# Side-chain replacements in a nanobody against aspartate kinase

The starting design was a nanobody (VHH) of 119 residues, modelled against a helix and the following loop of an aspartate kinase from Actinomycetaceae. All structures and outcomes described here were computed, and none was measured experimentally.

Target sequence: MSSYSDFDLALSKLHPHMYGKYVFLSERDGLPAGLEPFAQIREEEGLTSIVPLEQAKAAGLAAGKRIYRRITLDCDVSLEETGLTFTVASQLASQSIPCNVLSGLHHDHLMVPAARAQEAISLLEQLSQQAKGWLQY

Starting binder sequence: QLQLVESGGGLVQPGGSLRLSCEASGFIFSLIDSYWYRQAPGKQRELVAYISSDGTTNYADSVKGRFTISRDNAKNTVYLQMNSLRPEDTAIYYCVTDEEYSIEVQGYWGKGTPVTVSS

Folding the sequences together gives this model.
């Protein structure tokens, strides 16, 4: 008699969604007016801002920047969260896919290199499908 | 060989007009985004105008209503129409493109074309 963990239930409901392209900006004097960042992190070196790529282009700030795509995990927040973020990041790390995790109040957001984003979301969908198979057992 | 060649700069009186051209060679022109930057003596380079590969535009506040950026895909050329020129528009104008690759945005700069607005 095997039990599955709340962890497997959370994985079965991962529901990763791919969104647009972003760049990371670090502006000493803050983000120029008119830009609407997805997220901001105040660091001692300055303000890190994650902005949509098209906004950065229109502001002349895109050249030389690496391109990331956002994958948002639409998990049921009533599930036990211990270890889920780690497992997701570890799965991507196993394929040498950089993963920048931003944990919001409601969702985890993964910023992955745009060149690896389709591969990343496919891995997460496979992980979720495997968990679904276990639960239906 | 990737190359951006600006032309059309010169001396013009206040209130006059100039049309700058930037011919892009070696690029897949339908995939590049283009900019005009300018740099006045003793000042930092500033963005003047932007046009995306699909034609979306944006302008610096200082030139809105006076300058128009456009592109001609058949000629692989980006234009900057500058009307109602003022002495403070005096600068070297640079054509800039960026190209979106799978891992990064790469920027390319022309050599610049000088514009002088004075009587």
């Amino acid at each position: 008699m095997s039990s599955y963990s709340d962890f497997d239930l959370a994985l079965s409901k991962l529901h990763p969604h791919m969104y647009g392209k972003y760049v990371f900006l670090s502006e000493r004097d803050g983000l120029p007016a008119g830009l609407e960042p997805f997220a901001q992190i105040r660091e001692e070196e300055g303000l890190t801002s994650i902005v949509p790529l098209e906004q950065a282009k229109a502001a002349g700030l895109a050249a030389g920047k690496r391109i990331y795509r956002r994958i948002t995990l639409d998990c049921d927040v009533s599930l036990e969260e211990t270890g889920l973020t780690f497992t997701v990041a570890s799965q991507l790390a196993s394929q040498s896919i950089p993963c920048n995790v931003l944990s919001g109040l409601h969702h985890d957001h993964l910023m992955v290199p745009a060149a690896r984003a389709q591969e990343a979301i496919s891995l997460l969908e496979q992980l979720s499908q495997q968990a679904k198979g276990w639960l239906q057992y | 060989q990737l190359q951006l060649v600006e032309s059309g700069g010169g001396l013009v009186q206040p209130g006059g007009s100039l049309r700058l051209s930037c011919e892009a060679s070696g690029f897949i022109f339908s995939l590049i985004d283009s900019y005009w930057y300018r740099q006045a003596p003793g000042k930092q380079r500033e963005l003047v105008a932007y046009i995306s590969s699909d034609g979306t535009t944006n302008y610096a506040d200082s030139v809105k209503g006076r300058f128009t950026i456009s592109r001609d895909n058949a000629k692989n050329t980006v234009y900057l129409q500058m009307n109602s020129l003022r002495p403070e528009d005096t600068a070297i104008y640079y054509c800039v493109t960026d190209e979106e690759y799978s891992i990064e945005v790469q920027g390319y700069w022309g050599k610049g074309t000088p514009v002088t607005v004075s009587s």

Residues are numbered sequentially along each chain, without an antibody numbering scheme. In the binder's CDR1, D33 formed a salt bridge with target K57, while Y35 lay against that lysine and hydrogen-bonded to its backbone. In CDR2, Y50 rested on target K57 and A58, and N58 hydrogen-bonded to the A58 backbone. Framework residue L47 touched target A59, and framework Y37 hydrogen-bonded to the backbone of target G60.

In CDR3, E100 formed salt bridges with target K21 and K57, while I103 and V105 made backbone hydrogen bonds along the target loop. Each mutant was built from and compared with the best design so far, called the template.

## 1. N58→V

Binder N58, in CDR2, hydrogen-bonded to the backbone of target A58. Binding to the target after N58→V was predicted to be reduced, and the template was kept. The mutant could not be placed reliably on the target. A branched, nonpolar side chain may have suited this site beside the target backbone less well than a polar amide.

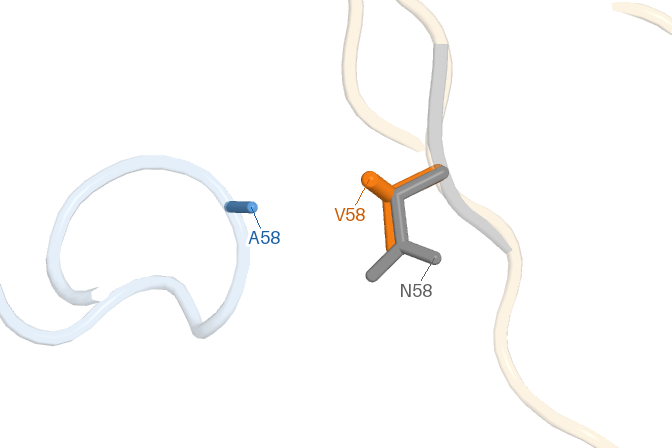
N58→V near target A58, with the mutant overlaid on the template's pose; old side chains are gray, new ones orange and target residues blue. Each close-up shows one of several predicted models, with close polar atoms joined by dashes; the discussion ignores those that don't recur across predictions.

## 2. Y50→R/S102→E

Binder Y50, in CDR2, rested on target K57 and A58, whereas S102, in CDR3, only grazed target A114 and A115. In the Y50→R/S102→E mutant, the modelled interaction with the target was strengthened, and this mutant became the template.

R50 retained the tyrosine's packing partners and added a salt bridge with target E54, while E102 remained peripheral. Binder Y35 lost its packing against K57, and binder N58 lost its hydrogen bond to A58. The new charge pair was a plausible source of the gain, although neither replacement was tested alone.

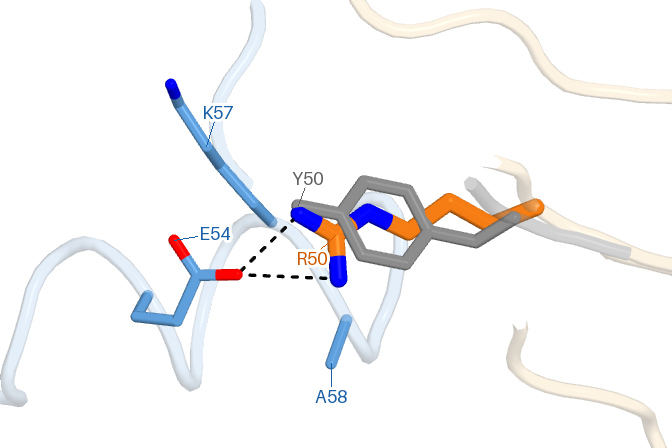
Y50→R with target E54, K57 and A58.

## 3. Q106→T

Binder Q106, in CDR3, had no persistent contact with the target. Computed binding with Q106→T worsened sharply, and the replacement was dropped. No dependable binding arrangement emerged. Direct contacts did not explain the loss, though a β-branched residue next to V105 might have altered the shape of CDR3.

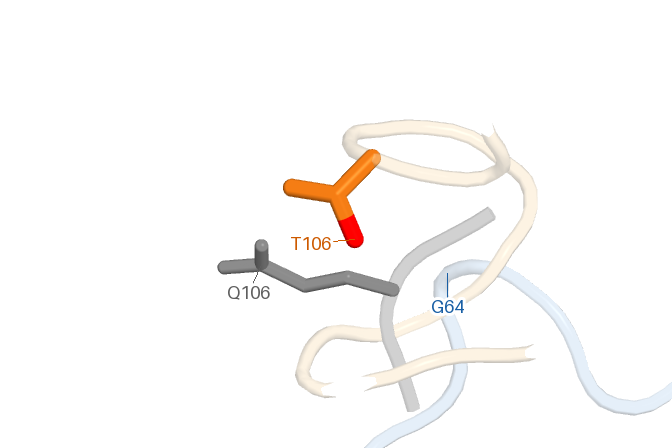
Q106→T near target G64, with the mutant overlaid on the template's pose.

## 4. E104→W/V105→M

In CDR3, binder E104 lay against target R66. Its neighbour V105 nestled against target A62, A63 and I67 and made backbone hydrogen bonds with G64 and K65. The E104→W/V105→M mutant lost much of its predicted affinity and was set aside.

Its position on the target was uncertain. The larger side chains may have crowded the closely paired loops, and a negative charge near R66 was also removed, but the two replacements' effects could not be separated.

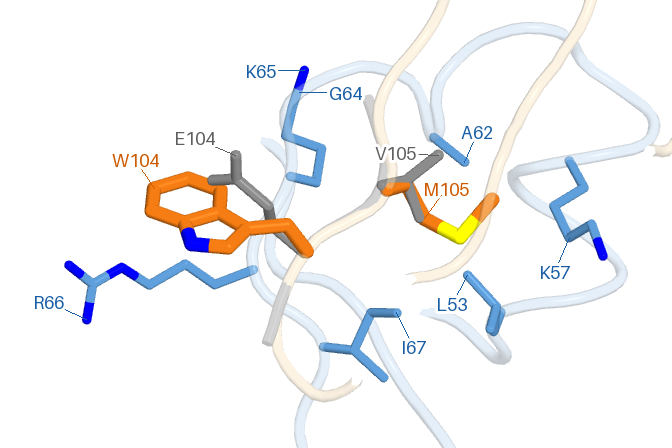
E104→W/V105→M with target L53, K57, A62, G64, K65, R66 and I67.

## 5. E100→M

Binder E100, in CDR3, formed salt bridges with target K21 and K57 and touched L53 and I67. With E100→M, the binder was predicted to hold the target far more loosely, so glutamate stayed. The model gave no trustworthy complex. Methionine offers similar reach without a charge, which suggested that nonpolar contact could not substitute for pairing with the lysines.

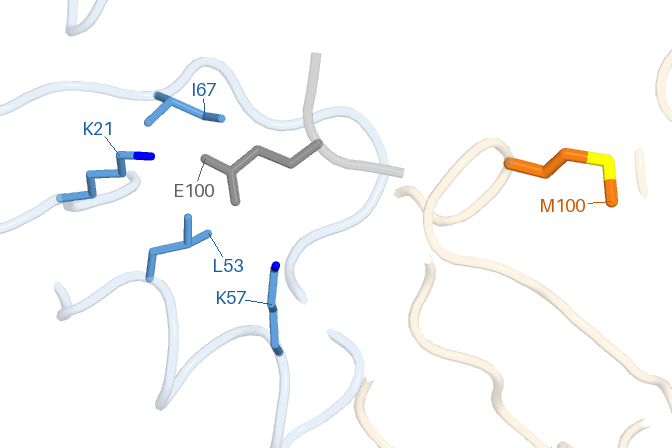
E100→M with target K21, L53, K57 and I67, overlaid on the template's pose.

## 6. Y101→D

Binder Y101, in CDR3, made only marginal contact with target I67. Binding to the target after Y101→D was predicted to improve, and D101 joined R50 and E102 in the template.

The aspartate's contact with I67 was also marginal, but neighbouring E102 gained a backbone-to-backbone hydrogen bond with target A115. The benefit may therefore have been indirect, with the smaller, charged residue letting this part of CDR3 settle against the target.

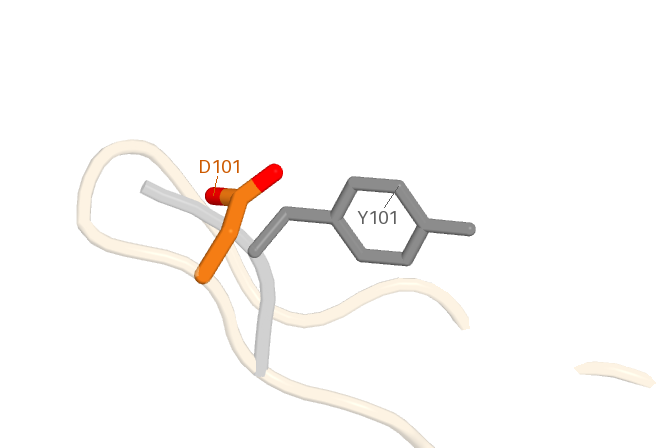
Y101→D, with no target residue near enough to be drawn.

## 7. R50→K

Binder R50 paired with target E54 and lay across K57 and A58. In the R50→K mutant, the computed interaction was greatly weakened, and arginine was retained. The mutant had no well-defined placement. Positive charge alone was apparently insufficient, perhaps because lysine lacks the reach and the broad hydrogen-bonding surface of arginine's guanidinium group.

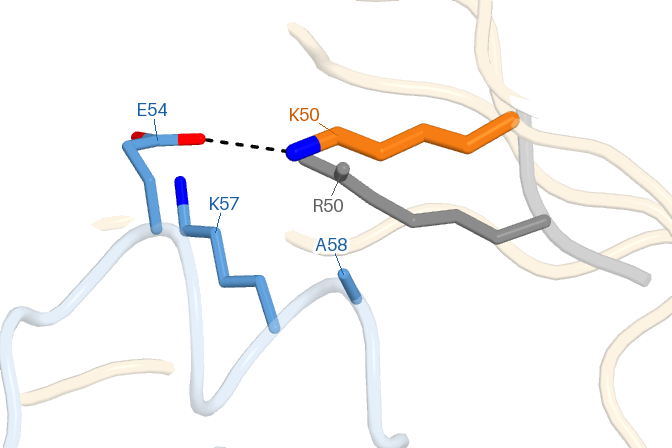
R50→K with target E54, K57 and A58.

## 8. D98→L

Binder D98, in CDR3, lightly brushed target A62 and A63. Predicted binding with D98→L held at about the same level, and the template was unchanged. L98 packed against A63, but binder V105 lost its own contact with that alanine. The leucine thus seemed to exchange one nonpolar contact for another.

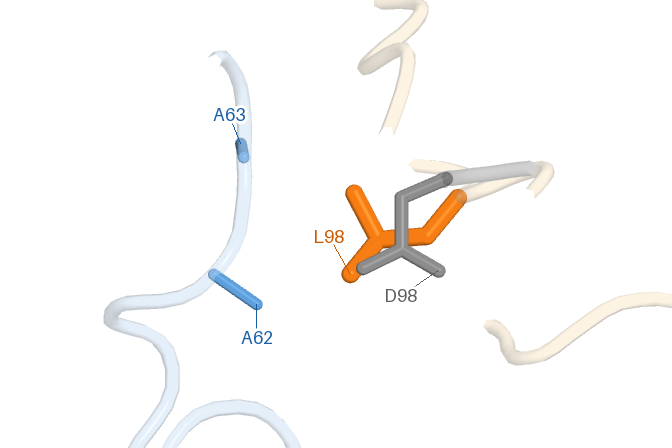
D98→L with target A62 and A63.

## 9. E100→L

In this template, binder E100 bridged target K21 and K57 and touched I67. The E100→L mutant suffered a large loss of predicted affinity and was discarded. It could not be positioned with confidence. Like methionine, leucine offered the lysines no opposing charge, reinforcing the inference that this site favored an acidic residue.

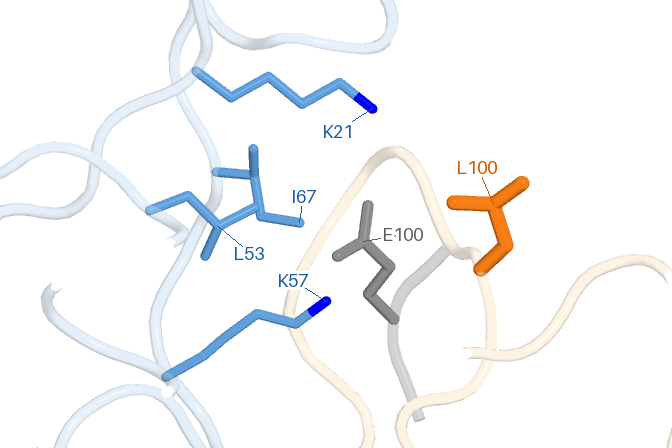
E100→L with target K21, L53, K57 and I67.

## 10. E102→W

Binder E102 rested on target A115, and their backbones shared a hydrogen bond. With E102→W, the binder was expected to bind far more loosely than the template, which was kept.

W102 preserved the hydrogen bond but no longer packed against A115. The bulky indole may have fitted poorly at this edge of the interface, or the lost charge may have mattered. The modest change in contacts did not fully explain so large an effect.

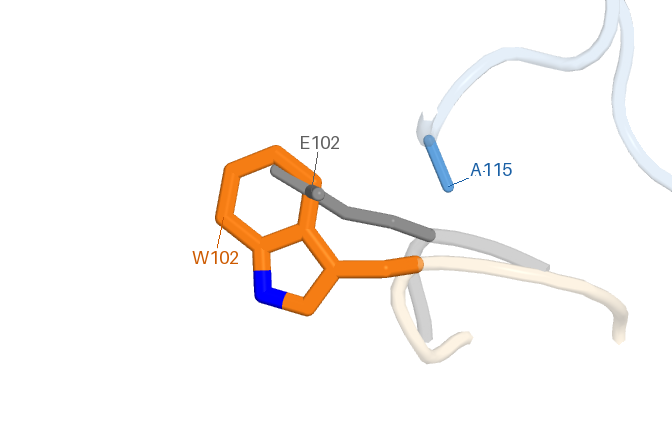
E102→W with target A115.

## 11. N58→L/V105→E

Binder N58 now leaned on target A58, while V105 contacted target A62, A63 and I67 and paired with the backbone of G64 and K65. Binding to the target after N58→L/V105→E was predicted to be greatly reduced, and neither replacement was kept.

No reliable complex was obtained. A carboxylate among nonpolar side chains would probably be costly to strip of water, but the leucine could also have been responsible.

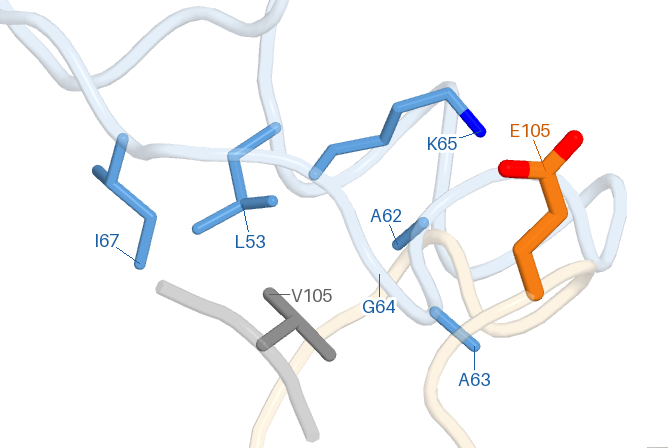
V105→E with target L53, A62, A63, G64, K65 and I67, overlaid on the template's pose.

## 12. N58→Y/E104→D

Binder N58 touched target A58, and binder E104 lay along target R66. In the N58→Y/E104→D mutant, the modelled interaction was severely weakened, leaving the template in place. The binding geometry was unresolved. Tyrosine may have been too bulky beside the helix, or aspartate too short to lie along R66 despite keeping the charge.

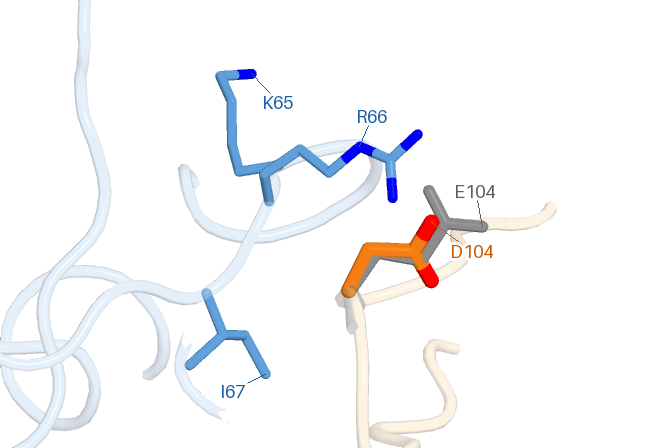
E104→D with target K65, R66 and I67.

## 13. R50→P

Binder R50 linked CDR2 to the target helix through E54, K57 and A58. Computed binding with R50→P worsened greatly, and the replacement was rejected.

P50 touched only A58, losing both the E54 salt bridge and the K57 contact, and binder N58 also lost its packing against A58. Proline probably could not span the helix surface, and its ring may have distorted the binder's strand.

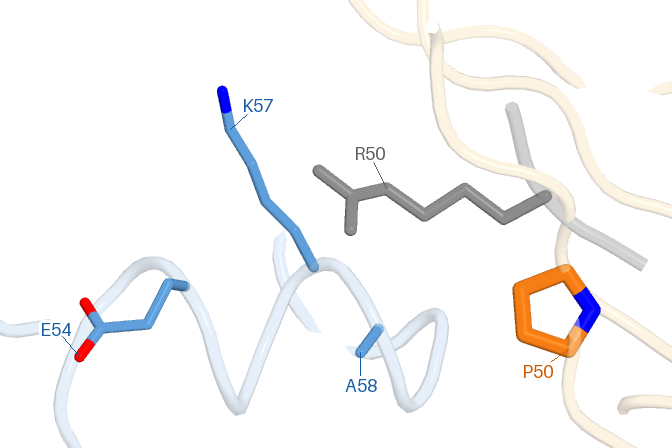
R50→P with target E54, K57 and A58.

## 14. R50→Q/D101→E

Binder R50 formed a salt bridge with target E54 and covered K57 and A58, while D101 scarcely reached target I67. The R50→Q/D101→E mutant lost a great deal of predicted affinity and was not carried forward.

Its placement was unreliable. Neutral glutamine cannot form the salt bridge, and the loss agreed with the earlier preference for arginine, but a contribution from the longer acid at position 101 could not be excluded.

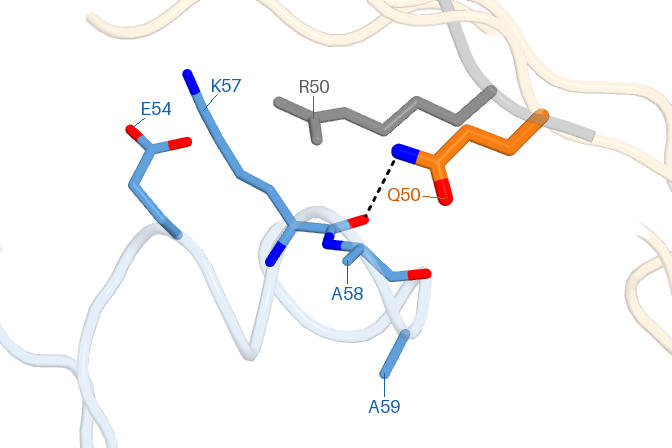
R50→Q with target E54, K57, A58 and A59.

## 15. N58→L

Binder N58, which rested against target A58, was here changed to leucine alone. With N58→L, the binder was predicted to bind much more loosely, so asparagine remained.

No convincing arrangement was found, showing that leucine was damaging even without V105→E. Because the template already lacked the original hydrogen bond to A58, loss of that bond could not be the explanation. Together with N58→V, the result suggested a preference for a compact polar side chain.

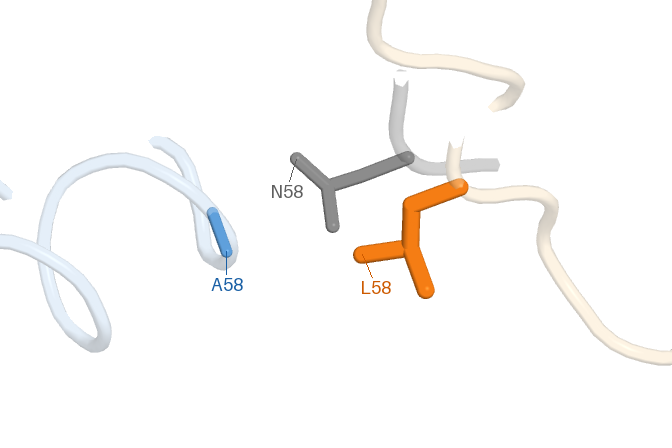
N58→L with target A58.

## 16. D98→T

Binder D98 sat at the fringe of target A62 and A63. Binding to the target after D98→T was predicted to improve, and the mutant became the template.

T98 packed against A63 and, unlike leucine, left the contact between binder V105 and A63 intact. Threonine's short, branched side chain probably supplied enough nonpolar surface to meet the alanine without displacing the valine.

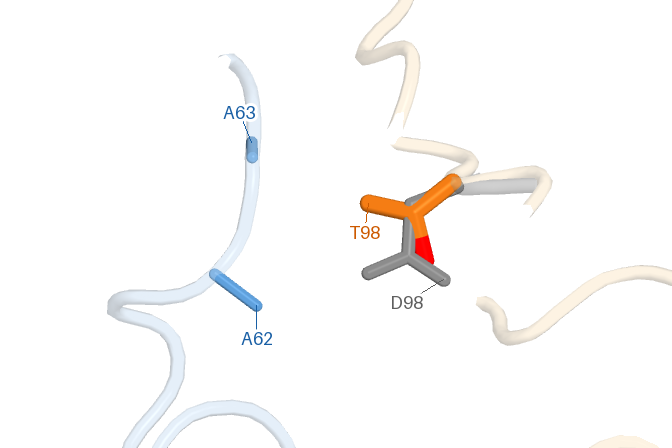
D98→T with target A62 and A63.

## 17. T98→S

Binder T98 lay against target A63. In the T98→S mutant, the predicted interaction was much weaker, and threonine was kept. The mutant could not be seated reliably. Serine retains the hydroxyl but lacks the methyl group, pointing to a role for packing or β-branching. Contacts alone did not explain the size of the loss, since aspartate had been tolerated with little contact here.

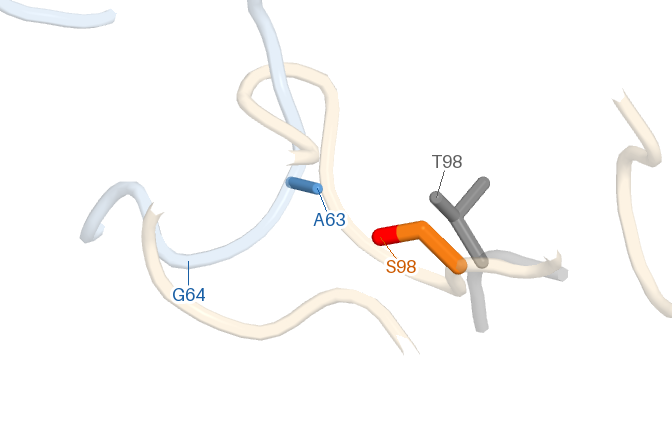
T98→S with target A63 and G64, overlaid on the template's pose.

## The resulting design and the target's preferences

The best design was mutant 16, which carried Y50→R/D98→T/Y101→D/S102→E. Its predicted binding was far better than that of the starting design, and its interface was modelled with confidence, although the initial salt bridge from binder D33 to target K57 was no longer among its contacts.

Final binder sequence: QLQLVESGGGLVQPGGSLRLSCEASGFIFSLIDSYWYRQAPGKQRELVARISSDGTTNYADSVKGRFTISRDNAKNTVYLQMNSLRPEDTAIYYCVTTEEDEIEVQGYWGKGTPVTVSS

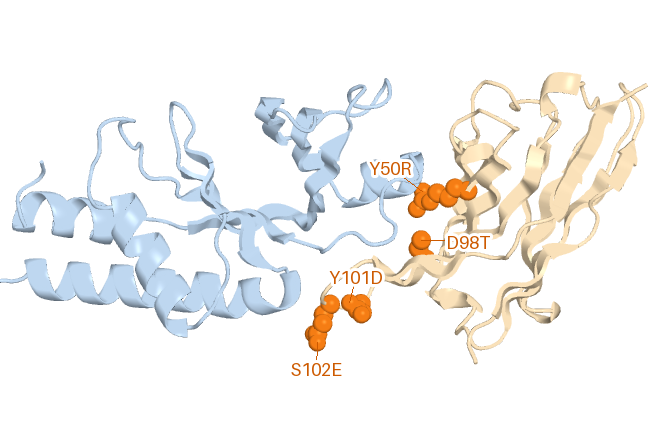
The whole final complex, with the target pale blue, the binder pale orange and side chains that differ from the start shown as orange spheres.

The predictions favored a binder that matched the charges on and beside the target helix: arginine at position 50 for target E54, and glutamate at 100 for target K21 and K57. Along the target loop, they favored compact branched residues, threonine at 98 and valine at 105, together with backbone pairing by I103 and V105. Binder Y35, Y37 and L47 supported the interface around target K57, A59 and G60 but were never varied.

At the margins, the favored binder residues were asparagine at 58, aspartate at 101, glutamate at 102 and glutamine at 106. The case for keeping E104 and V105 rested on their contacts and on double mutants only. The predictions argued against nonpolar residues at 58 or 100, proline at 50 and tryptophan at 102. They also cautioned against assuming that similar side chains are interchangeable, since both R50→K and T98→S caused large losses in computed binding.